Designing a small helical binder against a DUF1937 domain

A binder at this site has to cover greasy side chains without stranding the polar ones beside them. The target, a DUF1937 domain-containing protein from Gammaproteobacteria, presents a mostly helical surface where methionine, leucine and phenylalanine lie among glycines, serines and charged residues. Burying nonpolar surface is favorable, but a polar group that loses its water needs a new partner.

Target sequence: MTLYFIACPYSDPDSNIVEMRFQESTKVAAELALKGIATYSQITMTHPINQYLAAEGKKVAWSSIDMEFLKRCDGLIVLTVPGWEKSGGVAAEIQFFKDKNLPVWTYDEFLLEI

The starting binder, a 68-residue minibinder: NVVDRTADFLGYSDEEREELAERYADFLREYMGIDPDDPVTEEDLIEASYFFMLYESNGGSPDFADFQ

Binder helix 3 lies across target M67, L70, A92 and F96. Helix 1 sits along the stretch from target K86 to D99, and the binder's tail loop reaches target Y10 and W62. All structures and binding outcomes here come from computer prediction, with nothing measured at the bench. Each trial makes several replacements in the running best, initially the starting binder. Residues belong to the binder unless marked as the target's.

1. With F9T, E42D and A65L, computed binding holds about level, so the starting binder stays. In helix 1, F9 covers target K86 through G88 and A91, while the smaller threonine keeps only A91. In the tail, L65 adds a backbone hydrogen bond to target W62, which may offset losses. Position 42 stays off the interface.

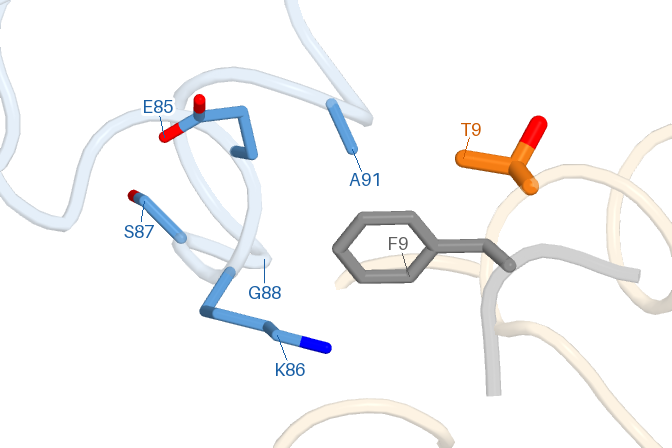
F9T beside target K86, S87, G88 and A91, with the old side chain gray, the new one orange and target residues blue. Only one of the repeated predictions is pictured each time, with dashes for its possible hydrogen bonds; the discussion ignores those that don't recur across predictions.

2. F9L, I46Y and Q68N send computed binding sharply down. L9 only grazes target A91, and the shorter N68 loses glutamine's hold on target Y10 and W62. In helix 3, Y46 meets the same target residues as isoleucine (F96, D99 and K100), but Y50 loses target F96, perhaps crowded by the new ring.

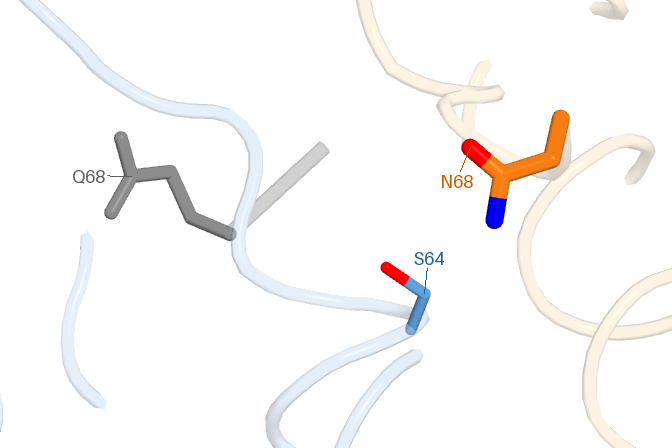
Q68N near target S64, with the old binder laid onto the new pose.

3. Computed binding goes down with F9L, Y50W and F51M. In helix 3, Y50 lies against target M67, L70, A92, E93 and F96; the larger tryptophan trades E93 for target S63 and D66. F51 spans target S63, S64 and M67, whereas methionine keeps only S63, suggesting that a flat ring covers this patch better. L9 again makes little contact.

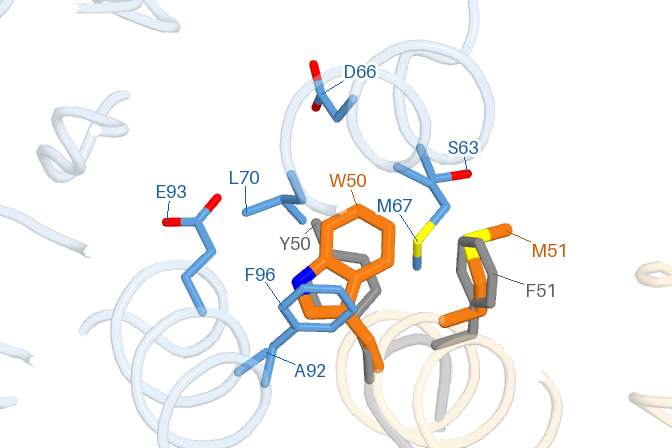
Y50W and F51M with target S63, D66, M67, L70, A92 and F96.

4. F9V, Y50W and Q68D also lower computed binding. W50 sits as before, while V9 and D68 merely brush the target, and E47 loses its salt bridge to target K71. Tryptophan is common to both declines, but each also thins contacts elsewhere.

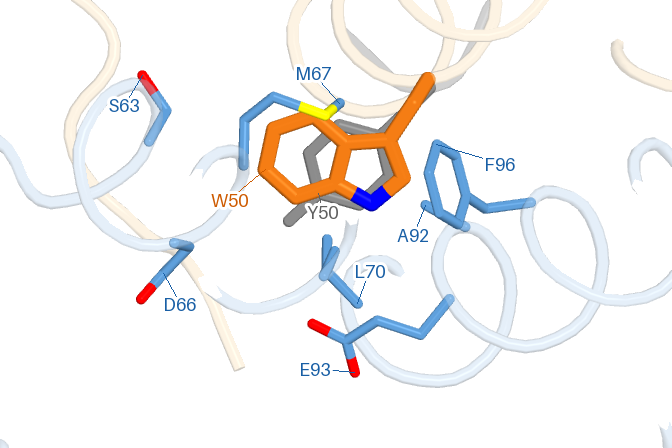
Y50W among target S63, D66, M67, L70, A92 and F96.

5. After Y50K, L54E and D66Q, computed binding goes far down, and no reliable placement of the binder emerges. Charges replace the ring at 50 and the leucine against target A92, and burying them would probably be costly. Q66 also removes the charge that paired with target K59.

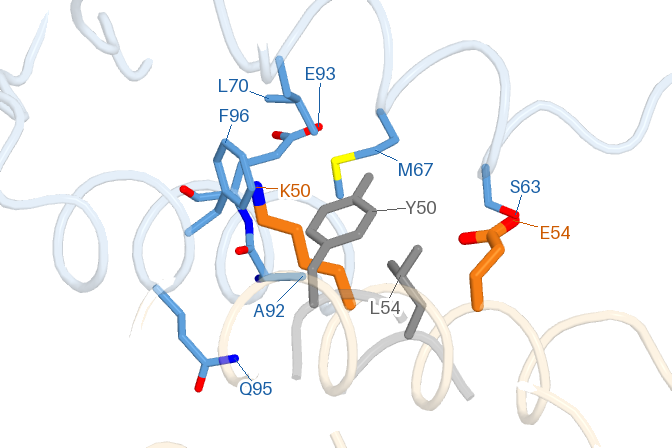
Y50K and L54E overlaid on the earlier pose, near target M67, L70, A92 and F96.

6. R5T, E47I, S49H and L54W bring a steep fall in computed binding, leaving the docking uncertain. Neither T5 nor I47 can keep the salt bridges that R5 and E47 make with target D99 and K71. Tryptophan may be too bulky beside target A92, and histidine replaces a serine with no lasting contact.

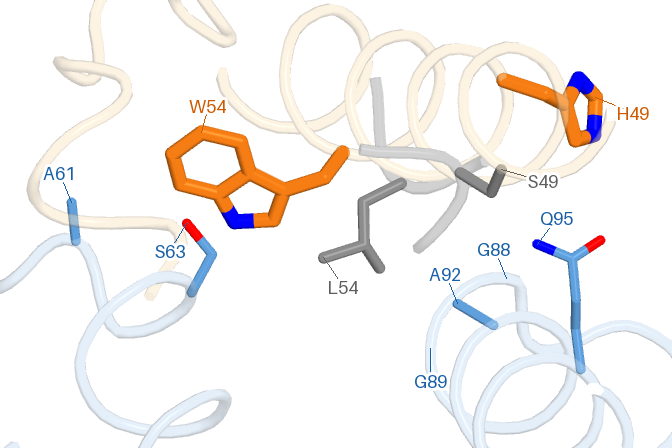
L54W and S49H overlaid on the earlier pose, near target G88, G89, A92 and Q95.

7. With F9T, Y24L and S49A, computed binding goes up, and this variant becomes the running best. T9 keeps target A91 and now hydrogen-bonds to target Q95, as does T6. A49 lightly touches that glutamine, while position 24, in helix 2, stays away from the target. F9T gave no net gain in trial 1, so its effect may depend on its companions.

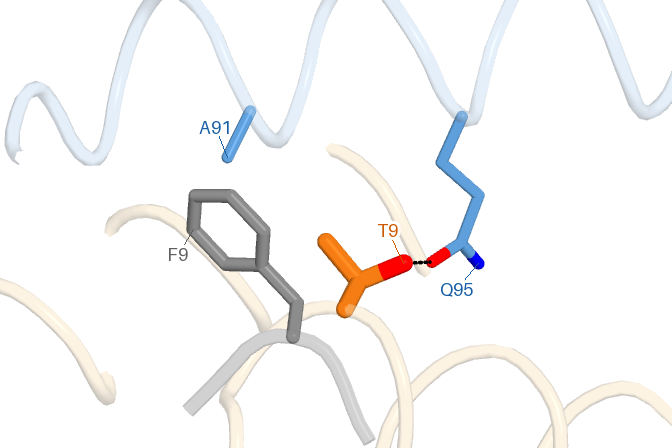
F9T with target A91 and Q95, the old binder laid onto the new pose.

8. F51S, M53Y and L54G take computed binding far down, with no dependable pose. Serine and glycine strip nonpolar surface from helix 3, and glycine also tends to destabilize helices. Tyrosine may fit poorly where methionine rests against target A92 and Q95.

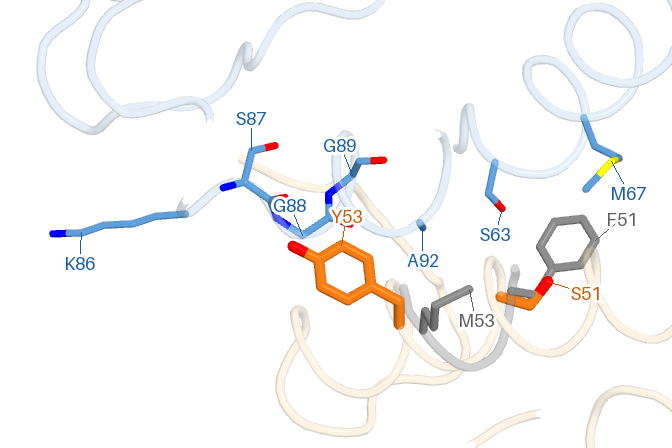
M53Y and F51S overlaid on the earlier pose, near target S63, M67, G88 and A92.

9. Computed binding drops heavily with R5Y, A65V and D66Q, and the binder shifts position. Y5 meets target Q95 but cannot form arginine's salt bridge to target D99. V65 loses alanine's backbone bond to target W62, and Q66 trades the pairing with target K59 for glancing contacts. T6 and T9 both lose their hydrogen bonds to target Q95.

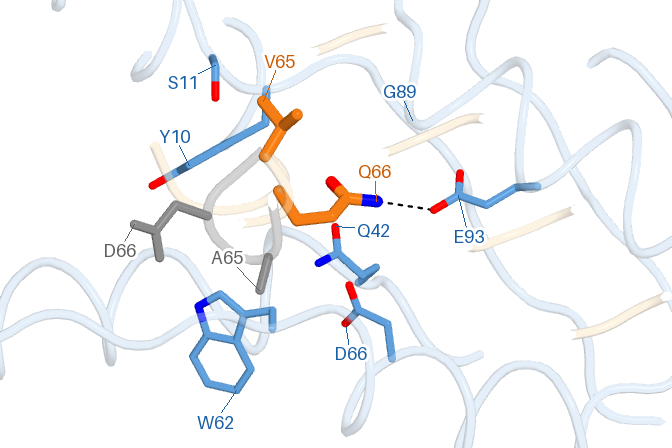
D66Q and A65V near target Y10, S11, Q42 and W62, the old binder laid onto the new pose.

10. T6Q, Y50F and A65D produce a large fall in computed binding. Q6 loses threonine's hydrogen bond to target Q95, and T9 loses its packing. D65 bonds to target S63 in place of W62. F50 keeps the ring's contacts and adds target E93 and F96, so the damage may lie in helix 1, the tail or the missing hydroxyl.

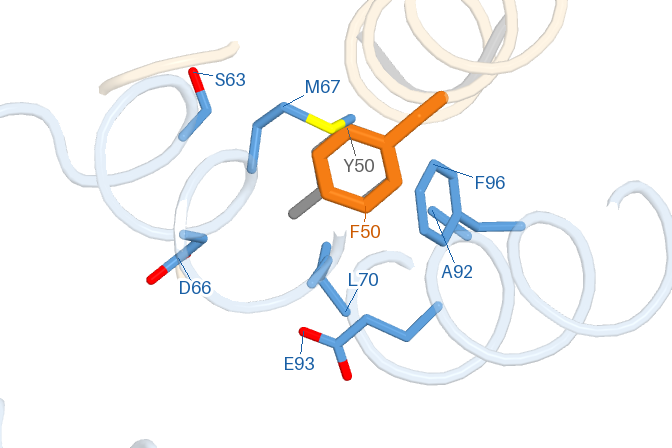
Y50F among target M67, L70, A92, E93 and F96.

11. For T9N, Y50F and F51L, computed binding goes down. N9 still hydrogen-bonds to target Q95 but lacks threonine's packing against it and target A91. L51 gives up target S64. F50 again fills the site, so the contacts leave the value of tyrosine's hydroxyl unresolved.

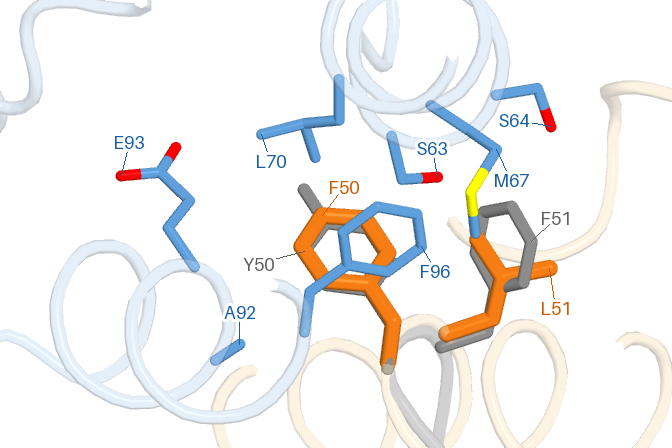
Y50F and F51L with target S63, S64, M67, L70, A92 and F96.

12. I46Y, A49Y and A65D reduce computed binding. Y46 again reaches no new partners, and D65 loses the backbone bond to target W62. Position 49 gains a backbone hydrogen bond to target Q95 while T9 loses its hold there, suggesting that the larger residue disturbs helix 1.

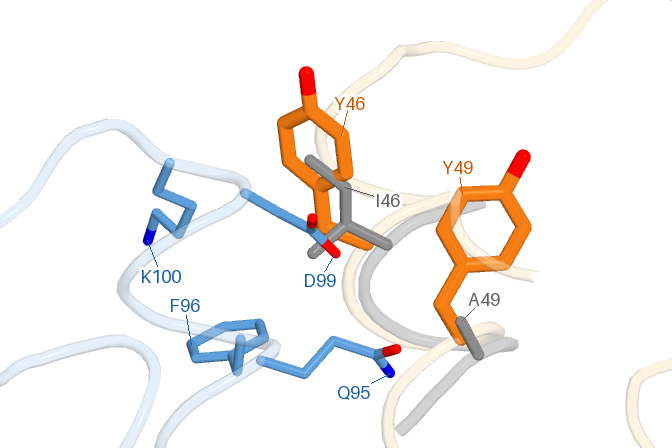
I46Y and A49Y beside target Q95, F96, D99 and K100.

13. V2I, D26E, M53I and A65L raise computed binding, and all are carried forward. L65 now makes backbone hydrogen bonds to target S63 as well as W62, and Q68 gains a hydrogen bond to target T46. I53 keeps methionine's partners, I2 in helix 1 only skims the target, and E26 in helix 2 stays clear. A better seated tail is plausible, although A65L brought no net gain in trial 1.

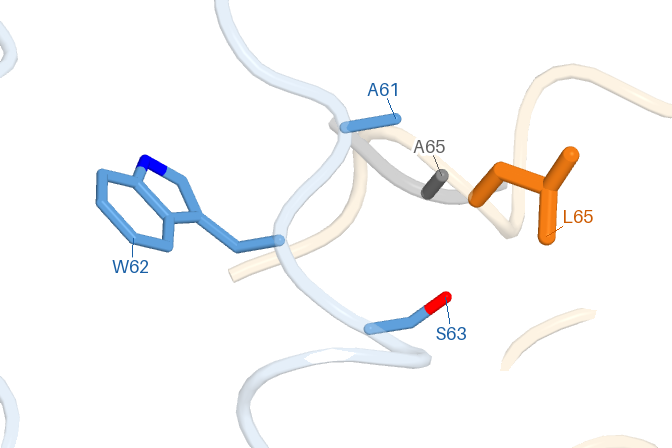
A65L alongside target A61, W62 and S63.

14. With E47I, Y50L and F51D, computed binding goes far down and the model cannot place the binder with confidence. Both aromatic rings disappear, along with the acid next to target K71. Aspartate is probably a poor partner for nonpolar target M67.

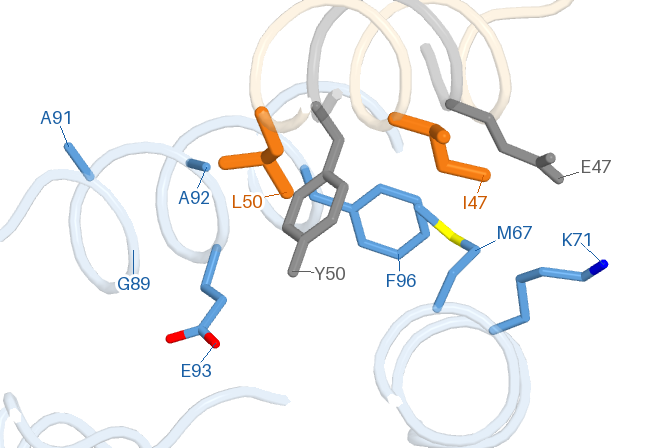
Y50L and E47I overlaid on the earlier pose, near target M67, K71, A92 and F96.

15. Computed binding goes up with A25I, L28A and S57A, giving a new running best. Positions 25 and 28 in helix 2 lie off the interface, and 57 in helix 3 only brushes target G88, before and after. R5 gains contact with target Q95 and K98, and Q68 a backbone hydrogen bond to target S11. Direct contacts of the replaced residues do not explain this; altered internal packing might.

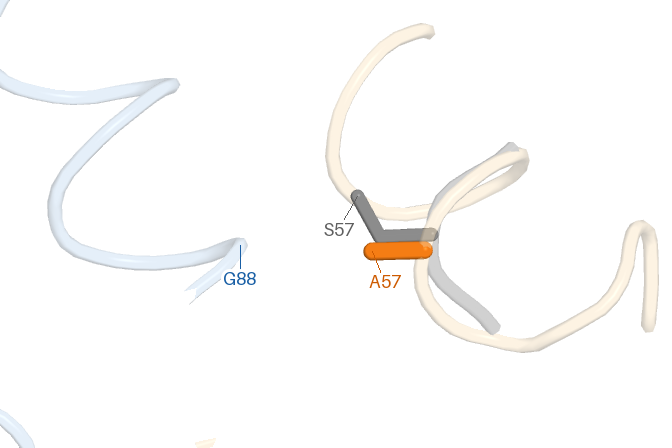
S57A next to target G88.

16. F51V, L54Q and F64Y lower computed binding and move the binder. V51 retains only target S63, Q54 leaves target A92 for S63, and Y50 loses target F96. In the tail, Y64 gains a hydrogen bond to target S63, apparently too little to repay the lost nonpolar contact.

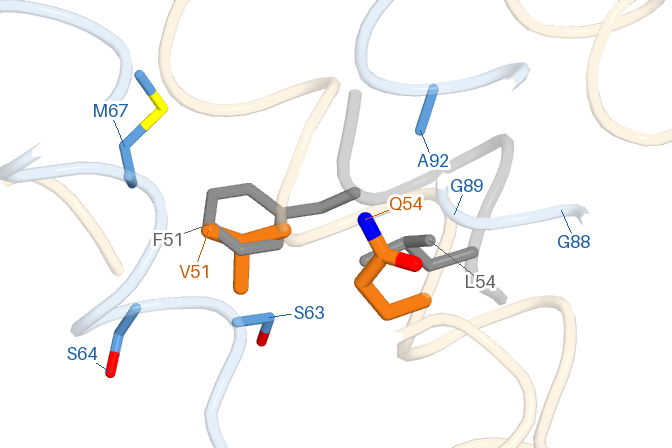
F51V and L54Q with target S63, S64, M67 and A92.

17. A49R, I53T and Q68V drive computed binding steeply down. R49 forms a salt bridge to target D99, and both it and T53 hydrogen-bond to target Q95, but R5 and T6 lose their hold on that glutamine. V68 keeps target Y10 and W62 while losing the hydrogen bonds to target S11, T46 and N50. The new polar contacts may simply displace existing ones.

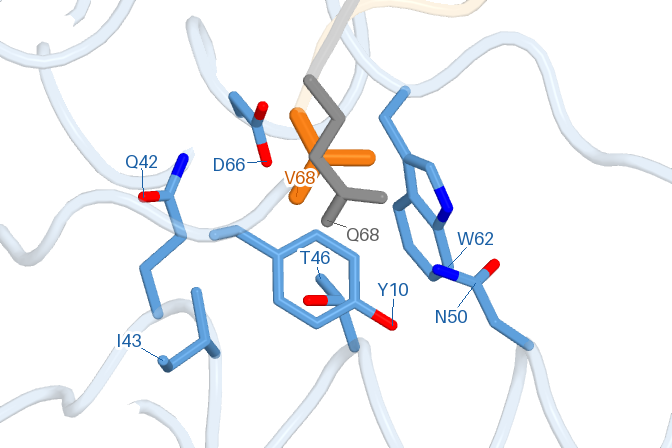
Q68V among target Y10, T46, N50 and W62.

18. Under I2F, Y50P and F51K, computed binding falls a long way, and no trustworthy complex is predicted. Proline removes the central ring and probably distorts helix 3, while lysine brings charge toward target M67. Position 2 had only slight contact to lose.

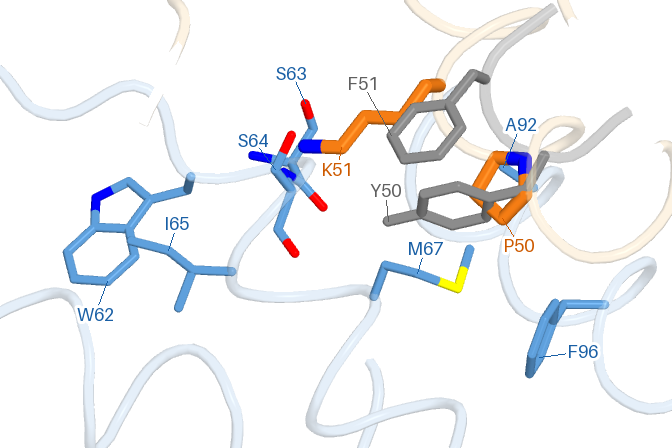
Y50P and F51K overlaid on the earlier pose, near target S63, S64, M67, A92 and F96.

19. E43N, F51W and L65I move computed binding down. In helix 3, N43 loses glutamate's salt bridge to target K100. W51 reaches the same partners as phenylalanine. I65 touches target A61 but loses the backbone bonds to target S63, perhaps because branching near the backbone restricts the loop.

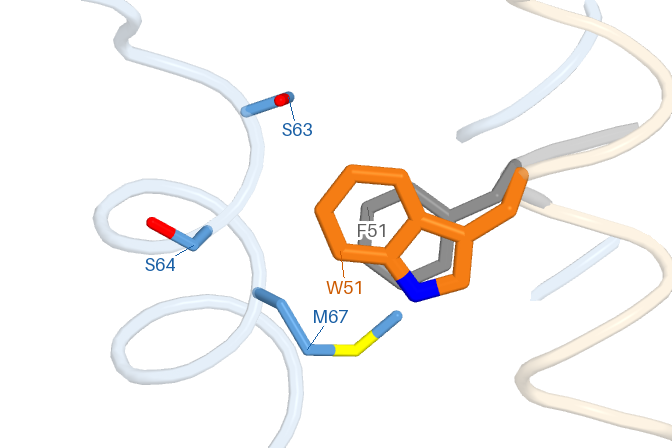
F51W against target S63, S64 and M67.

The best design overall comes from trial 15 and carries the replacements of trials 7, 13 and 15. Its computed binding is far above the start's, and its interface is predicted with confidence.

Final sequence: NIVDRTADTLGYSDEEREELAERLIEFAREYMGIDPDDPVTEEDLIEAAYFFILYEANGGSPDFLDFQ

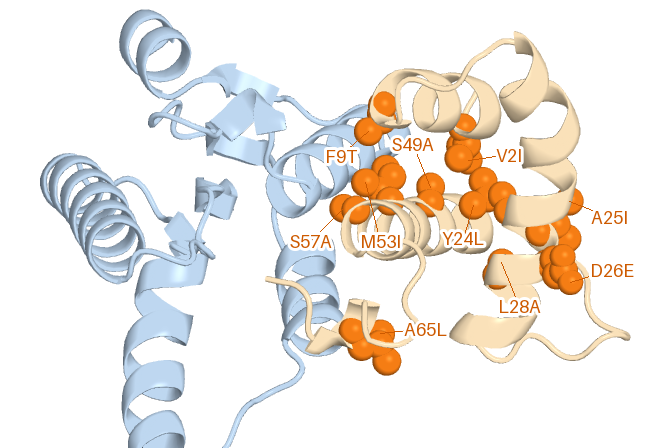
The final complex, with the target pale blue, the binder pale orange and side chains that differ from the start as orange spheres.

No replacement was tested alone, so the lessons are inferences. The predictions favor a nonpolar center on helix 3: Y50 against target M67, L70, A92 and F96, F51 over target S63, S64 and M67, and medium aliphatic residues at 46, 53 and 54. Around it they favor complementary charges, with R5 facing target D99, E43 facing target K100 and E47 facing target K71. Target Q95 suits small hydrogen-bonding threonines at 6 and 9, with a small residue at 49. In the tail, they favor leucine at 65, its backbone bonded to target S63, and glutamine at 68, which both packs and hydrogen-bonds.

They disfavor charge or proline in the center, swapping either central ring for a smaller or larger side chain, bulk at 46 or 49, and giving up the surrounding salt bridges. Every gain in computed binding leaves Y50, F51 and L54 intact and includes a replacement in helix 2, away from the target.